The site on this target, a putative quinol monooxygenase from Actinomycetes, mixes greasy and charged surface. Exposed phenylalanines lie close to acidic and basic side chains on its helices, and the neighbouring loops offer small nonpolar groups and bare backbone. An antibody Fv has to cover the nonpolar parts without stranding the polar ones.

Nothing here was measured: all structures and binding effects are computational predictions.

Target: MPELAIWATLKVLPGQQEAAEKFFAFSREVLDSEPGTTSFFAVKIDDETYGIFDTFTDEEALKAHIDGPSGKEAVAGRVGTIFVGPPVITNSVVIERGSEGLRS

Starting Fv: VH: QVQLQESGPGLVAPSQSLSITCTVSGFLMLFYILNWVRQPPGKGLEWLGMIDIDGNASYNSALKSRLSISKDNSKSQVFLKMNSLHTDDTARYYCARLYDASLDYWGQGTTVTVSS VL: DIVLTQSPASLSASVGETVTITCRASGNAENYLAWYQQKQGKSPQLLVYYASKLADGVPSRFSGSGSGTQYSLKINSLQPDDFGSYYCQHVYKNILTFGGGTKLEIK

Backbone model:
């Protein structure tokens, strides 16, 4: 079964970069309860835009994450306070993955 | 089903402190910003403050020196404390959940009367 | 902090009429604008969010519109159950504010 991924882009209100980064750190902690989520990367693209790259074991894991407590609903709870609006999400399939610690 | 319920003292003397508890169910409070709102008899709605995941609270600037909002995620409870009460603090006190930049669920509210 | 000014403060209307309530923001509210209905003795209930989106279960005779600093709530074909108070609300970052309210009374 191919590993699945999402690319999510989130716009952040001016001056709310630290709040957004705390939210992403909290999201990382919640992932301990989501065994089907296999990787999580939160990246800063610029002062207004952050990206999230998640990988999942299968479609059920992907749906559980998006619909779960750290996904779409958690972002909706912070629209107007941290985020400009809902995330822009693109689904994808992992075709190649490096091992953890590939670089020393 | 989402529910919020306020519990407070009812009657409080001036100069004392007010403590109100909001107990929530039907959602994981940990992931939502919770708000306190009050309404004096016959008057409009007044926002008091909000509290987020990390326990950081923000307050109505006119009342900030007298307010404290905290929470206990393990008990699904949010707390409002207001010091140095005046008779003008008589109101119905609500807690409400923020979602999509709006307060989508409200408690029934609890009435607090400040009188000697 | 954005200040919200509602008008009118009170309004009398008959069943079947169409009414409009306005909410003016002191700065660009960026469509983070919601409307609430409060019937006497009850908690407020969300009607509209994002300026124009109806909350679940709200009849289509309610509509929100506006942008920038000017927002409106329109109630078509007023029903007996629509009488009560209406509030607009704005949130931005860590501050939430309400308008002063509009009392809608039966004529």
């Amino acid at each position: 079964m191919p590993e699945l991924a999402i690319w999510a882009t989130l716009k952040v209100l001016p001056g709310q970069q630290e709040a957004a980064e705390k939210f992403f750190a909290f999201s990382r902690e919640v992932l301990d309860s989501e065994p089907g989520t296999t990787s999580f990367f939160a990246v800063k693209i610029d002062d207004e835009t952050y990206g999230i790259f998640d990988t999942f074991t299968d479609e059920e894991a992907l749906k559980a994450h998006i619909d779960g407590p750290s996904g779409k609903e958690a972002v909706a709870g912070r629209v107007g306070t941290i985020f400009v609006g809902p995330p822009v999400i693109t689904n994808s399939v992992v075709i190649e993955r490096g091992s953890e610690g590939l670089r020393s | 089903q989402v529910q919020l319920q306020e519990s407070g003292p009812g009657l409080v003397a001036p100069s004392q402190s007010l403590s109100i508890t909001c107990t929530v169910s039907g959602f994981l409070m940990l992931f939502y910003i919770l708000n306190w709102v009050r309404q004096p008899p016959g008057k409009g709605l007044e926002w008091l403050g909000m509290i987020d995941i990390d326990g950081n609270a923000s307050y109505n600037s006119a009342l900030k020196s007298r307010l404290s909002i905290s929470k206990d995620n393990s008990k699904s409870q949010v707390f409002l404390k207001m010091n140095s009460l005046h008779t003008d603090d008589t109101a119905r006190y609500y807690c409400a959940r923020l979602y999509d930049a709006s307060l989508d669920y409200w408690g029934q509210g609890t009435t607090v009367t400040v009188s000697s | 902090d954005i200040v919200l000014t509602q008008s009118p403060a009170s309004l009398s209307a008959s069943v079947g009429e169409t009414v409009t309530i306005t909410c003016r923001a002191s700065g660009n509210a960026e469509n983070y604008l919601a409307w609430y209905q409060q019937k006497q003795g009850k908690s407020p209930q969300l009607l509209v969010y994002y300026a124009s989106k109806l909350a679940d279960g709200v009849p289509s005779r309610f509509s929100g519109s506006g942008s920038g600093t000017q927002y409106s709530l329109k109630i078509n074909s007023l029903q007996p159950d629509d009488f009560g108070s209406y509030y607009c609300q704005h949130v931005y970052k860590n501050i939430l504010t309400f308008g002063g309210g509009t009392k809608l009374e039966i004529k």

Numbering runs sequentially along each chain. Antibody residues are marked heavy or light, and unmarked residues belong to the target. Each design was made from, and compared with, the best one so far, called the reference.

## Design 1: heavy 53

Heavy I53Y replaced a CDR-H2 isoleucine that lay against F23, F26 and R78. The design was predicted to bind more tightly and became the reference. Tyrosine kept both phenylalanines but left R78, and its ring probably suited the aromatic pair better.

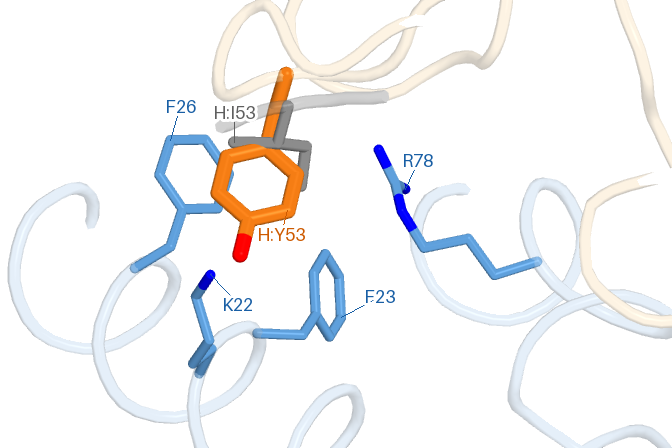
Heavy I53Y near F23, F26 and R78, with the old side chain gray, the new one orange and target residues blue. Here and below, any dashes link polar atoms that lie close in one sampled model; a bond that most other predictions lack is treated as absent in the text.

## Design 2: light 92

Light Y92I changed a CDR-L3 tyrosine resting on L13. Binding was predicted to be weaker, so the tyrosine stayed. Isoleucine still touched L13, leaving the contacts with no clear explanation for the loss.

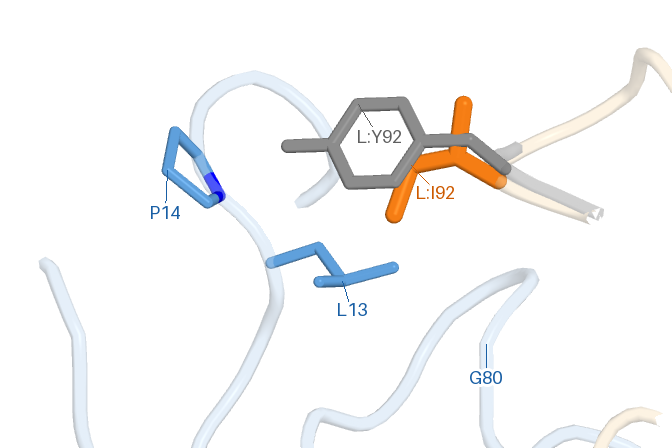
Light Y92I near L13, P14 and G80.

## Design 3: heavy 30

Heavy L30F put a ring in place of a CDR-H1 leucine touching F26. The change was predicted to be harmless but no improvement, and was not kept. Phenylalanine also met F26, while heavy D54 lost its salt bridge to K22.

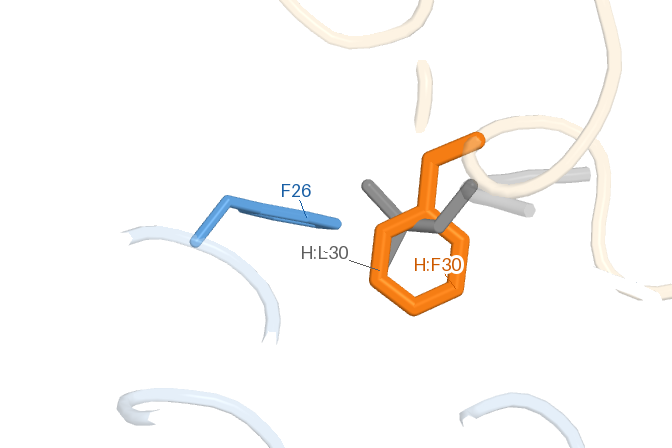
Heavy L30F beside F26.

## Design 4: heavy 33, 53 and 99

Heavy I33L/Y53L/Y99N altered residues that touched, respectively, T81, the F23 and F26 pair, and E73 with A76. The design was predicted to bind much more weakly and was dropped. Both leucines kept those partners, but heavy N99 reached only A76. The heavy D52 salt bridge to R78 and the heavy A101 contact with V79 also disappeared. No single change could be blamed.

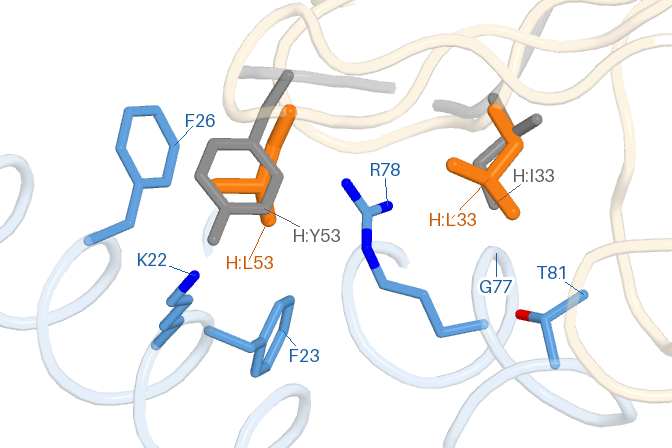
Heavy Y53L/I33L near F23, F26, R78 and T81.

## Design 5: heavy 31

Heavy F31I replaced a CDR-H1 phenylalanine that contacted F26, V30, P69 and S70 and made a backbone hydrogen bond to R78. Predicted binding became much tighter, making this the reference. Isoleucine kept that bond and settled against G68, P69, E73 and A74. Heavy L30 gained a backbone bond to R78 and heavy I33 packed against it, although heavy Y32 lost its bond to E73. The smaller nonpolar side chain may have let the loop seat better.

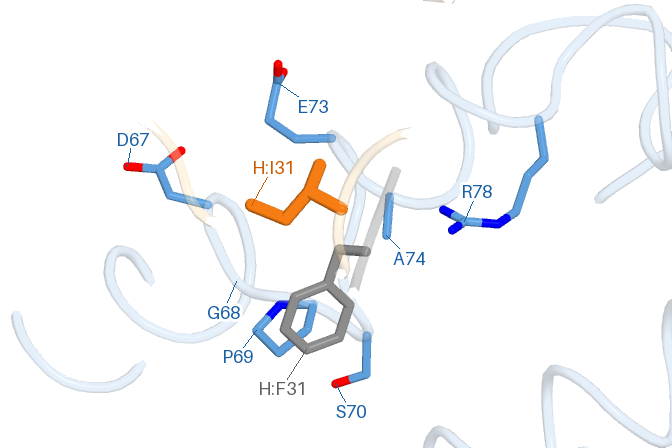
Heavy F31I near G68, P69, E73, A74 and R78.

## Design 6: heavy 101

Heavy A101H enlarged a CDR-H3 alanine that had been found against V79. This was predicted to be very harmful and was discarded. No reliable bound arrangement emerged, so any reason is tentative, but there may have been too little room for a polar ring.

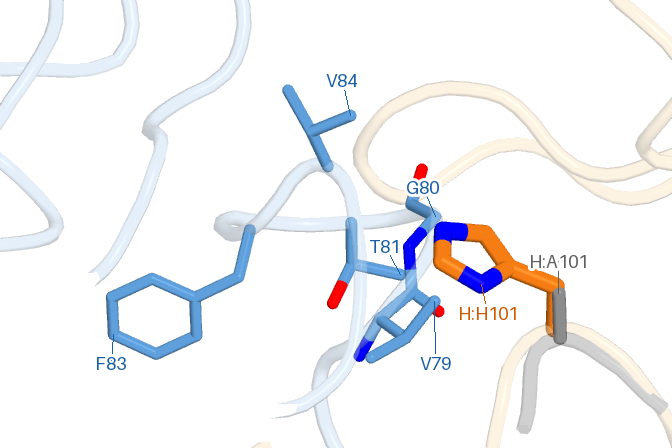
Heavy A101H, laid onto the earlier design's pose, near V79, G80 and T81.

## Design 7: heavy 53

Heavy Y53G removed the side chain covering F23 and F26. The design was predicted to bind more weakly, and tyrosine was retained. Glycine made no lasting contact, and CDR-H1 lost several interactions, though heavy Y32 regained its bond to E73. Uncovering the aromatic pair was the likely cost.

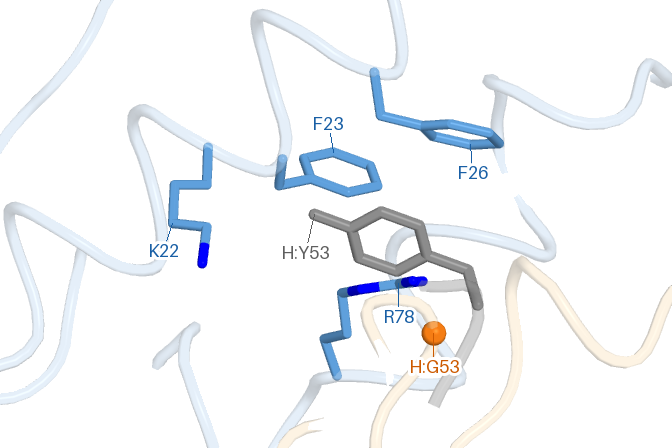
Heavy Y53G near F23 and F26.

## Design 8: heavy 30, 32 and 55

In heavy L30F/Y32N/G55D, the leucine had touched F26 and P69 and bonded to R78 through its backbone. The tyrosine only grazed E73 and R78, and the glycine had no steady partner. Together the changes were predicted to be helpful, and all three entered the reference.

Heavy N32 hydrogen-bonded to E73, heavy R97 formed a salt bridge with it, and heavy I31 now reached F23 and F26. Heavy F30 kept the packing without the backbone bond, and heavy D55 stayed clear of the target. Better pairing of E73 plausibly contributed, but no change was isolated on this background.

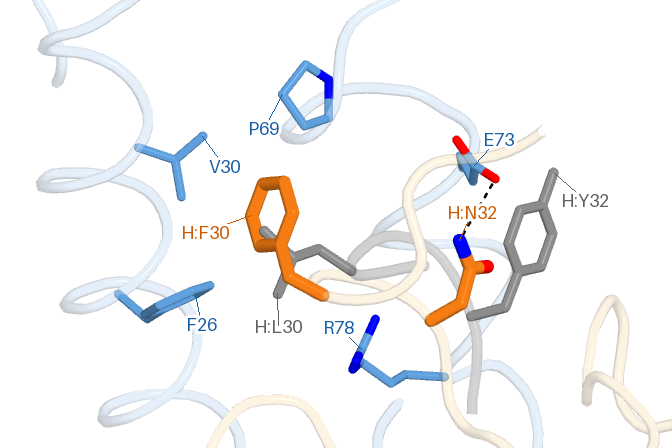
Heavy L30F/Y32N near F26, P69, E73 and R78.

## Design 9: heavy 52 and 97, light 92

Heavy D52Y/R97N and light Y92H replaced the salt-bridge partners of R78 and E73, along with a tyrosine on L13. Much weaker binding was predicted, and the reference stood. Heavy Y52 lay against T81 and I82, heavy N97 had no stable contact, and light H92 merely brushed L13 and G80. Losing both charge pairs probably mattered, although the three effects could not be separated.

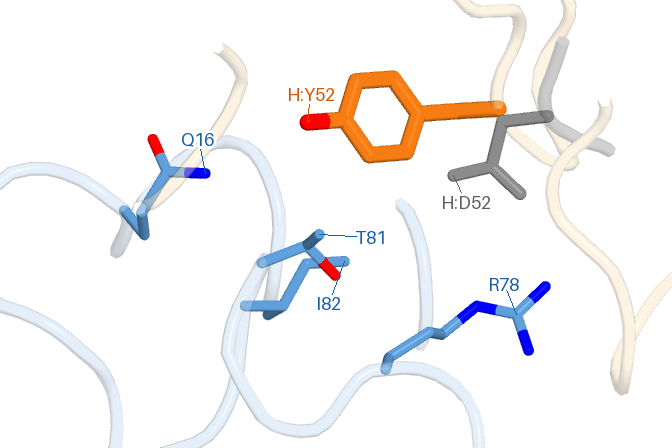
Heavy D52Y near R78, T81 and I82.

## Design 10: light 32

Light Y32F took the hydroxyl from a CDR-L1 tyrosine that touched L13, G80 and V84 and hydrogen-bonded to the V84 backbone. Predicted binding was about the same, and the change was not adopted. The ring kept all three contacts, suggesting that the bond was dispensable while they remained.

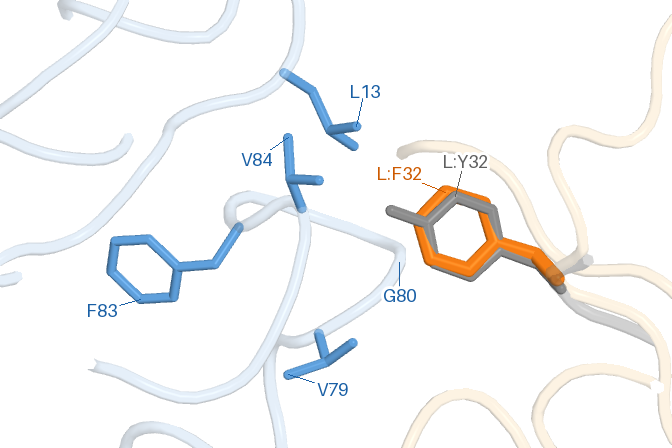
Light Y32F near L13, G80 and V84.

## Design 11: heavy 32 and 53, light 92

Heavy N32K/Y53S and light Y92F changed an asparagine bonded to E73, the tyrosine on F23 and F26, and the tyrosine on L13. The combination was predicted to be very harmful and was set aside. Light F92 kept L13, but heavy S53 lost both phenylalanines. Heavy K32 bonded to the E73 backbone, and the heavy R97 salt bridge vanished. Exposed aromatics and poorer charge pairing may both have contributed.

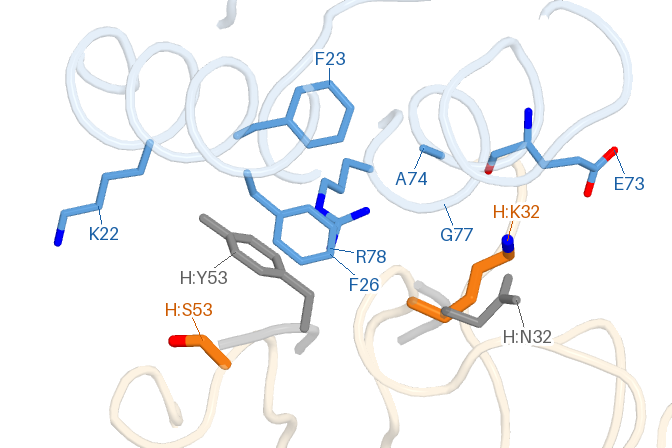
Heavy Y53S/N32K near F23, F26 and E73.

## Design 12: heavy 33

Heavy I33R introduced a charge where a CDR-H1 isoleucine leaned on R78. The design was predicted to bind far more weakly and went no further. Its bound position was uncertain, though repulsion between the two arginines was a plausible cause.

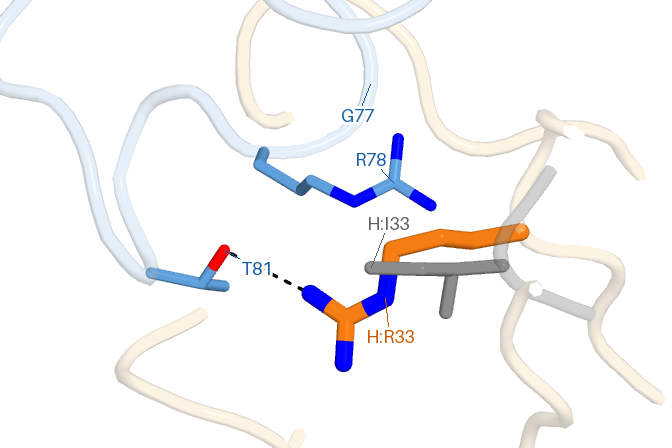
Heavy I33R near G77, R78 and T81.

## Design 13: heavy 31

Heavy I31D exchanged the isoleucine packed among F23, F26, P69 and A74 for an acid. Binding was predicted to weaken greatly, so isoleucine remained. Aspartate preserved the backbone bond to R78 but packed only against P69. A charge probably fitted poorly in this nonpolar hollow, and new contacts elsewhere did not compensate.

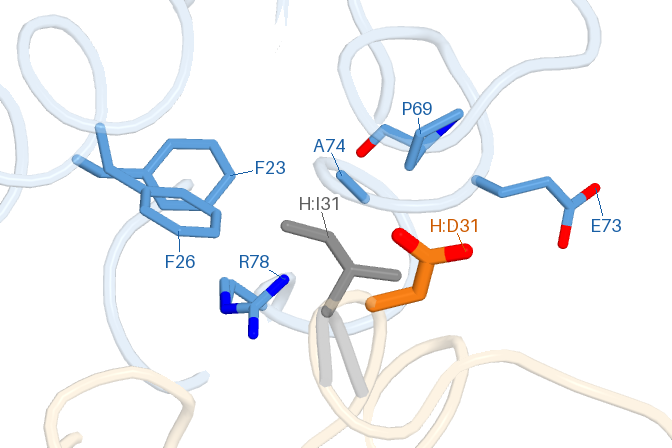
Heavy I31D near F23, F26, P69 and A74.

## Design 14: heavy 30, light 32 and 93

Heavy F30W and light Y32E/K93R altered the ring on F26 and P69, the tyrosine on L13, G80 and V84, and a lysine that touched L13 and Q16 and bonded to the P14 and G80 backbones. The design was predicted to bind more weakly and was not kept. Heavy W30 added V30, while light R93 kept its backbone bonds and gained a bond to Q16 but left L13. Light E32 traded its packing for a bond to the G85 backbone, and heavy I31 lost F23. The responsible change remained unclear.

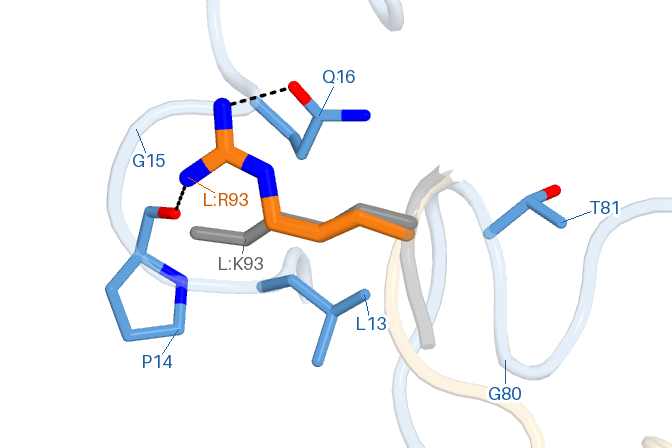
Light K93R near L13, P14, Q16 and G80.

## Design 15: light 32

Light Y32R replaced the tyrosine that lay on L13, G80 and V84 and bonded to the V84 backbone. This was predicted to be harmless, without a gain, so the reference was unchanged. Arginine kept the bond but lost the packing, while light Y50 picked up P86. Together with phenylalanine, this suggested that either packing or the bond could suffice here.

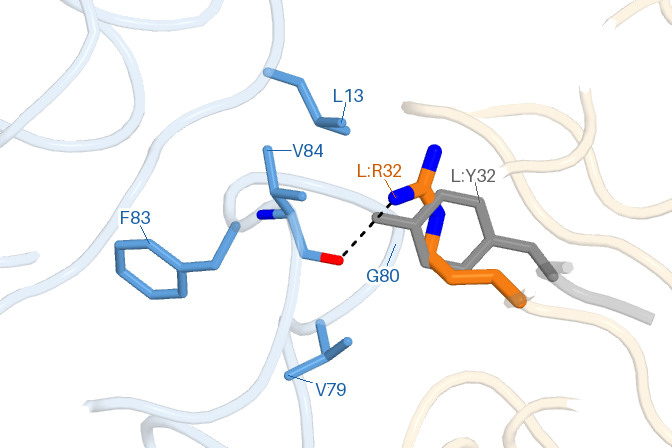
Light Y32R near L13, G80 and V84.

## Design 16: heavy 32 and 97, light 92

Heavy N32K/R97L and light Y92D replaced two polar partners of E73 and the tyrosine on L13. Predicted binding fell sharply, and the design was rejected. Neither new heavy residue engaged E73, and light D92 only grazed G80. Heavy F30 spread onto F23, S27 and V30 as heavy I31 lost both phenylalanines. Losses in several places probably added up.

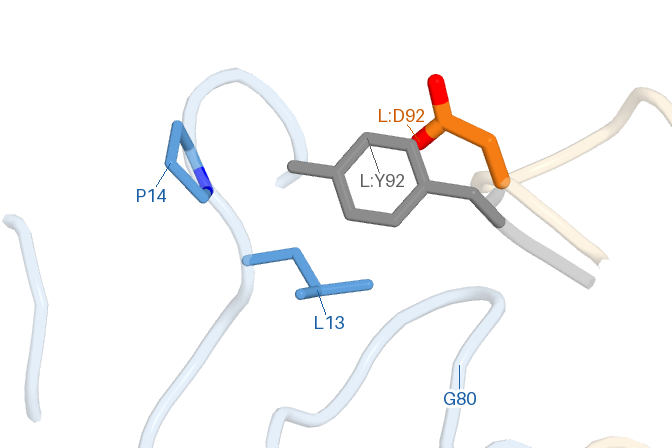
Light Y92D near L13, P14 and G80.

## Design 17: heavy 29

Heavy M29F changed a CDR-H1 methionine with no persistent target contact. The predicted effect was neutral, and methionine stayed. Phenylalanine likewise did not engage the target, which probably explained the indifference, although heavy L28 gained a contact with G68.

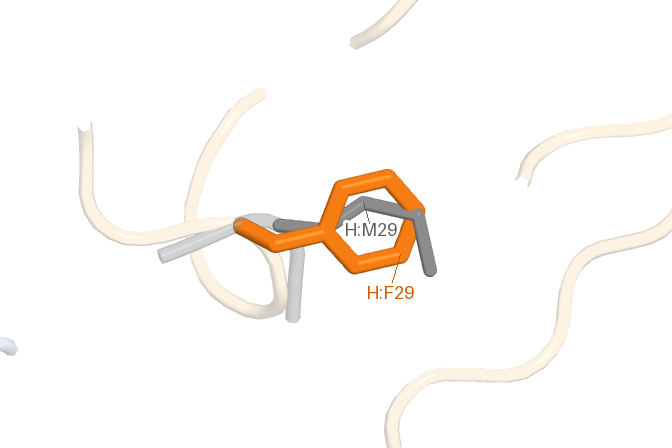
Heavy M29F, with no target residue close enough to be drawn.

## What the target wants

The best overall was design 8, carrying heavy L30F/F31I/Y32N/I53Y/G55D. It was predicted to bind much more tightly than the starting Fv, with a confidently modelled interface.

Final Fv: VH: QVQLQESGPGLVAPSQSLSITCTVSGFLMFINILNWVRQPPGKGLEWLGMIDYDDNASYNSALKSRLSISKDNSKSQVFLKMNSLHTDDTARYYCARLYDASLDYWGQGTTVTVSS VL: DIVLTQSPASLSASVGETVTITCRASGNAENYLAWYQQKQGKSPQLLVYYASKLADGVPSRFSGSGSGTQYSLKINSLQPDDFGSYYCQHVYKNILTFGGGTKLEIK

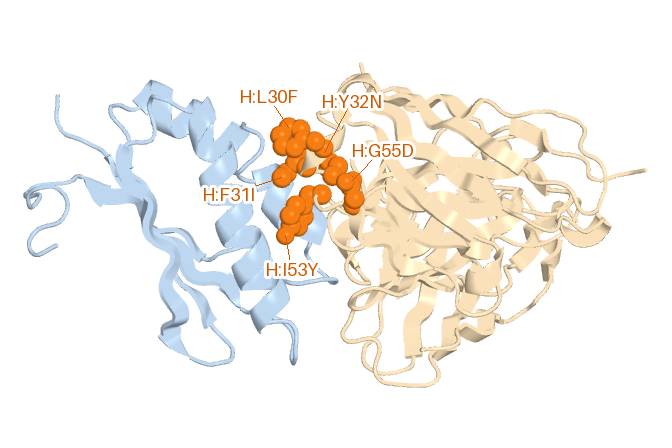
The final complex, with the target pale blue, the Fv pale orange and side chains that differ from the start as orange spheres.

The predictions favored nonpolar cover for F23, F26 and P69, with a compact isoleucine at heavy 31, an aromatic ring at heavy 53, and leucine or phenylalanine at heavy 30. They also favored pairing the nearby charges, R78 with heavy D52 and E73 with heavy N32 and R97, although that evidence came from combined changes. Heavy I33 lay against R78, and heavy Y99 and D100 held A76 through packing and a backbone bond.

On the light chain, tyrosine was preferred to isoleucine at 92, and K93 bonded to the P14 and G80 backbones. Light 32 accepted tyrosine, phenylalanine or arginine. The clearest things to avoid, according to the predictions, were an acid at heavy 31, arginine at heavy 33, histidine in place of the small heavy A101, and loss of the side chain at heavy 53.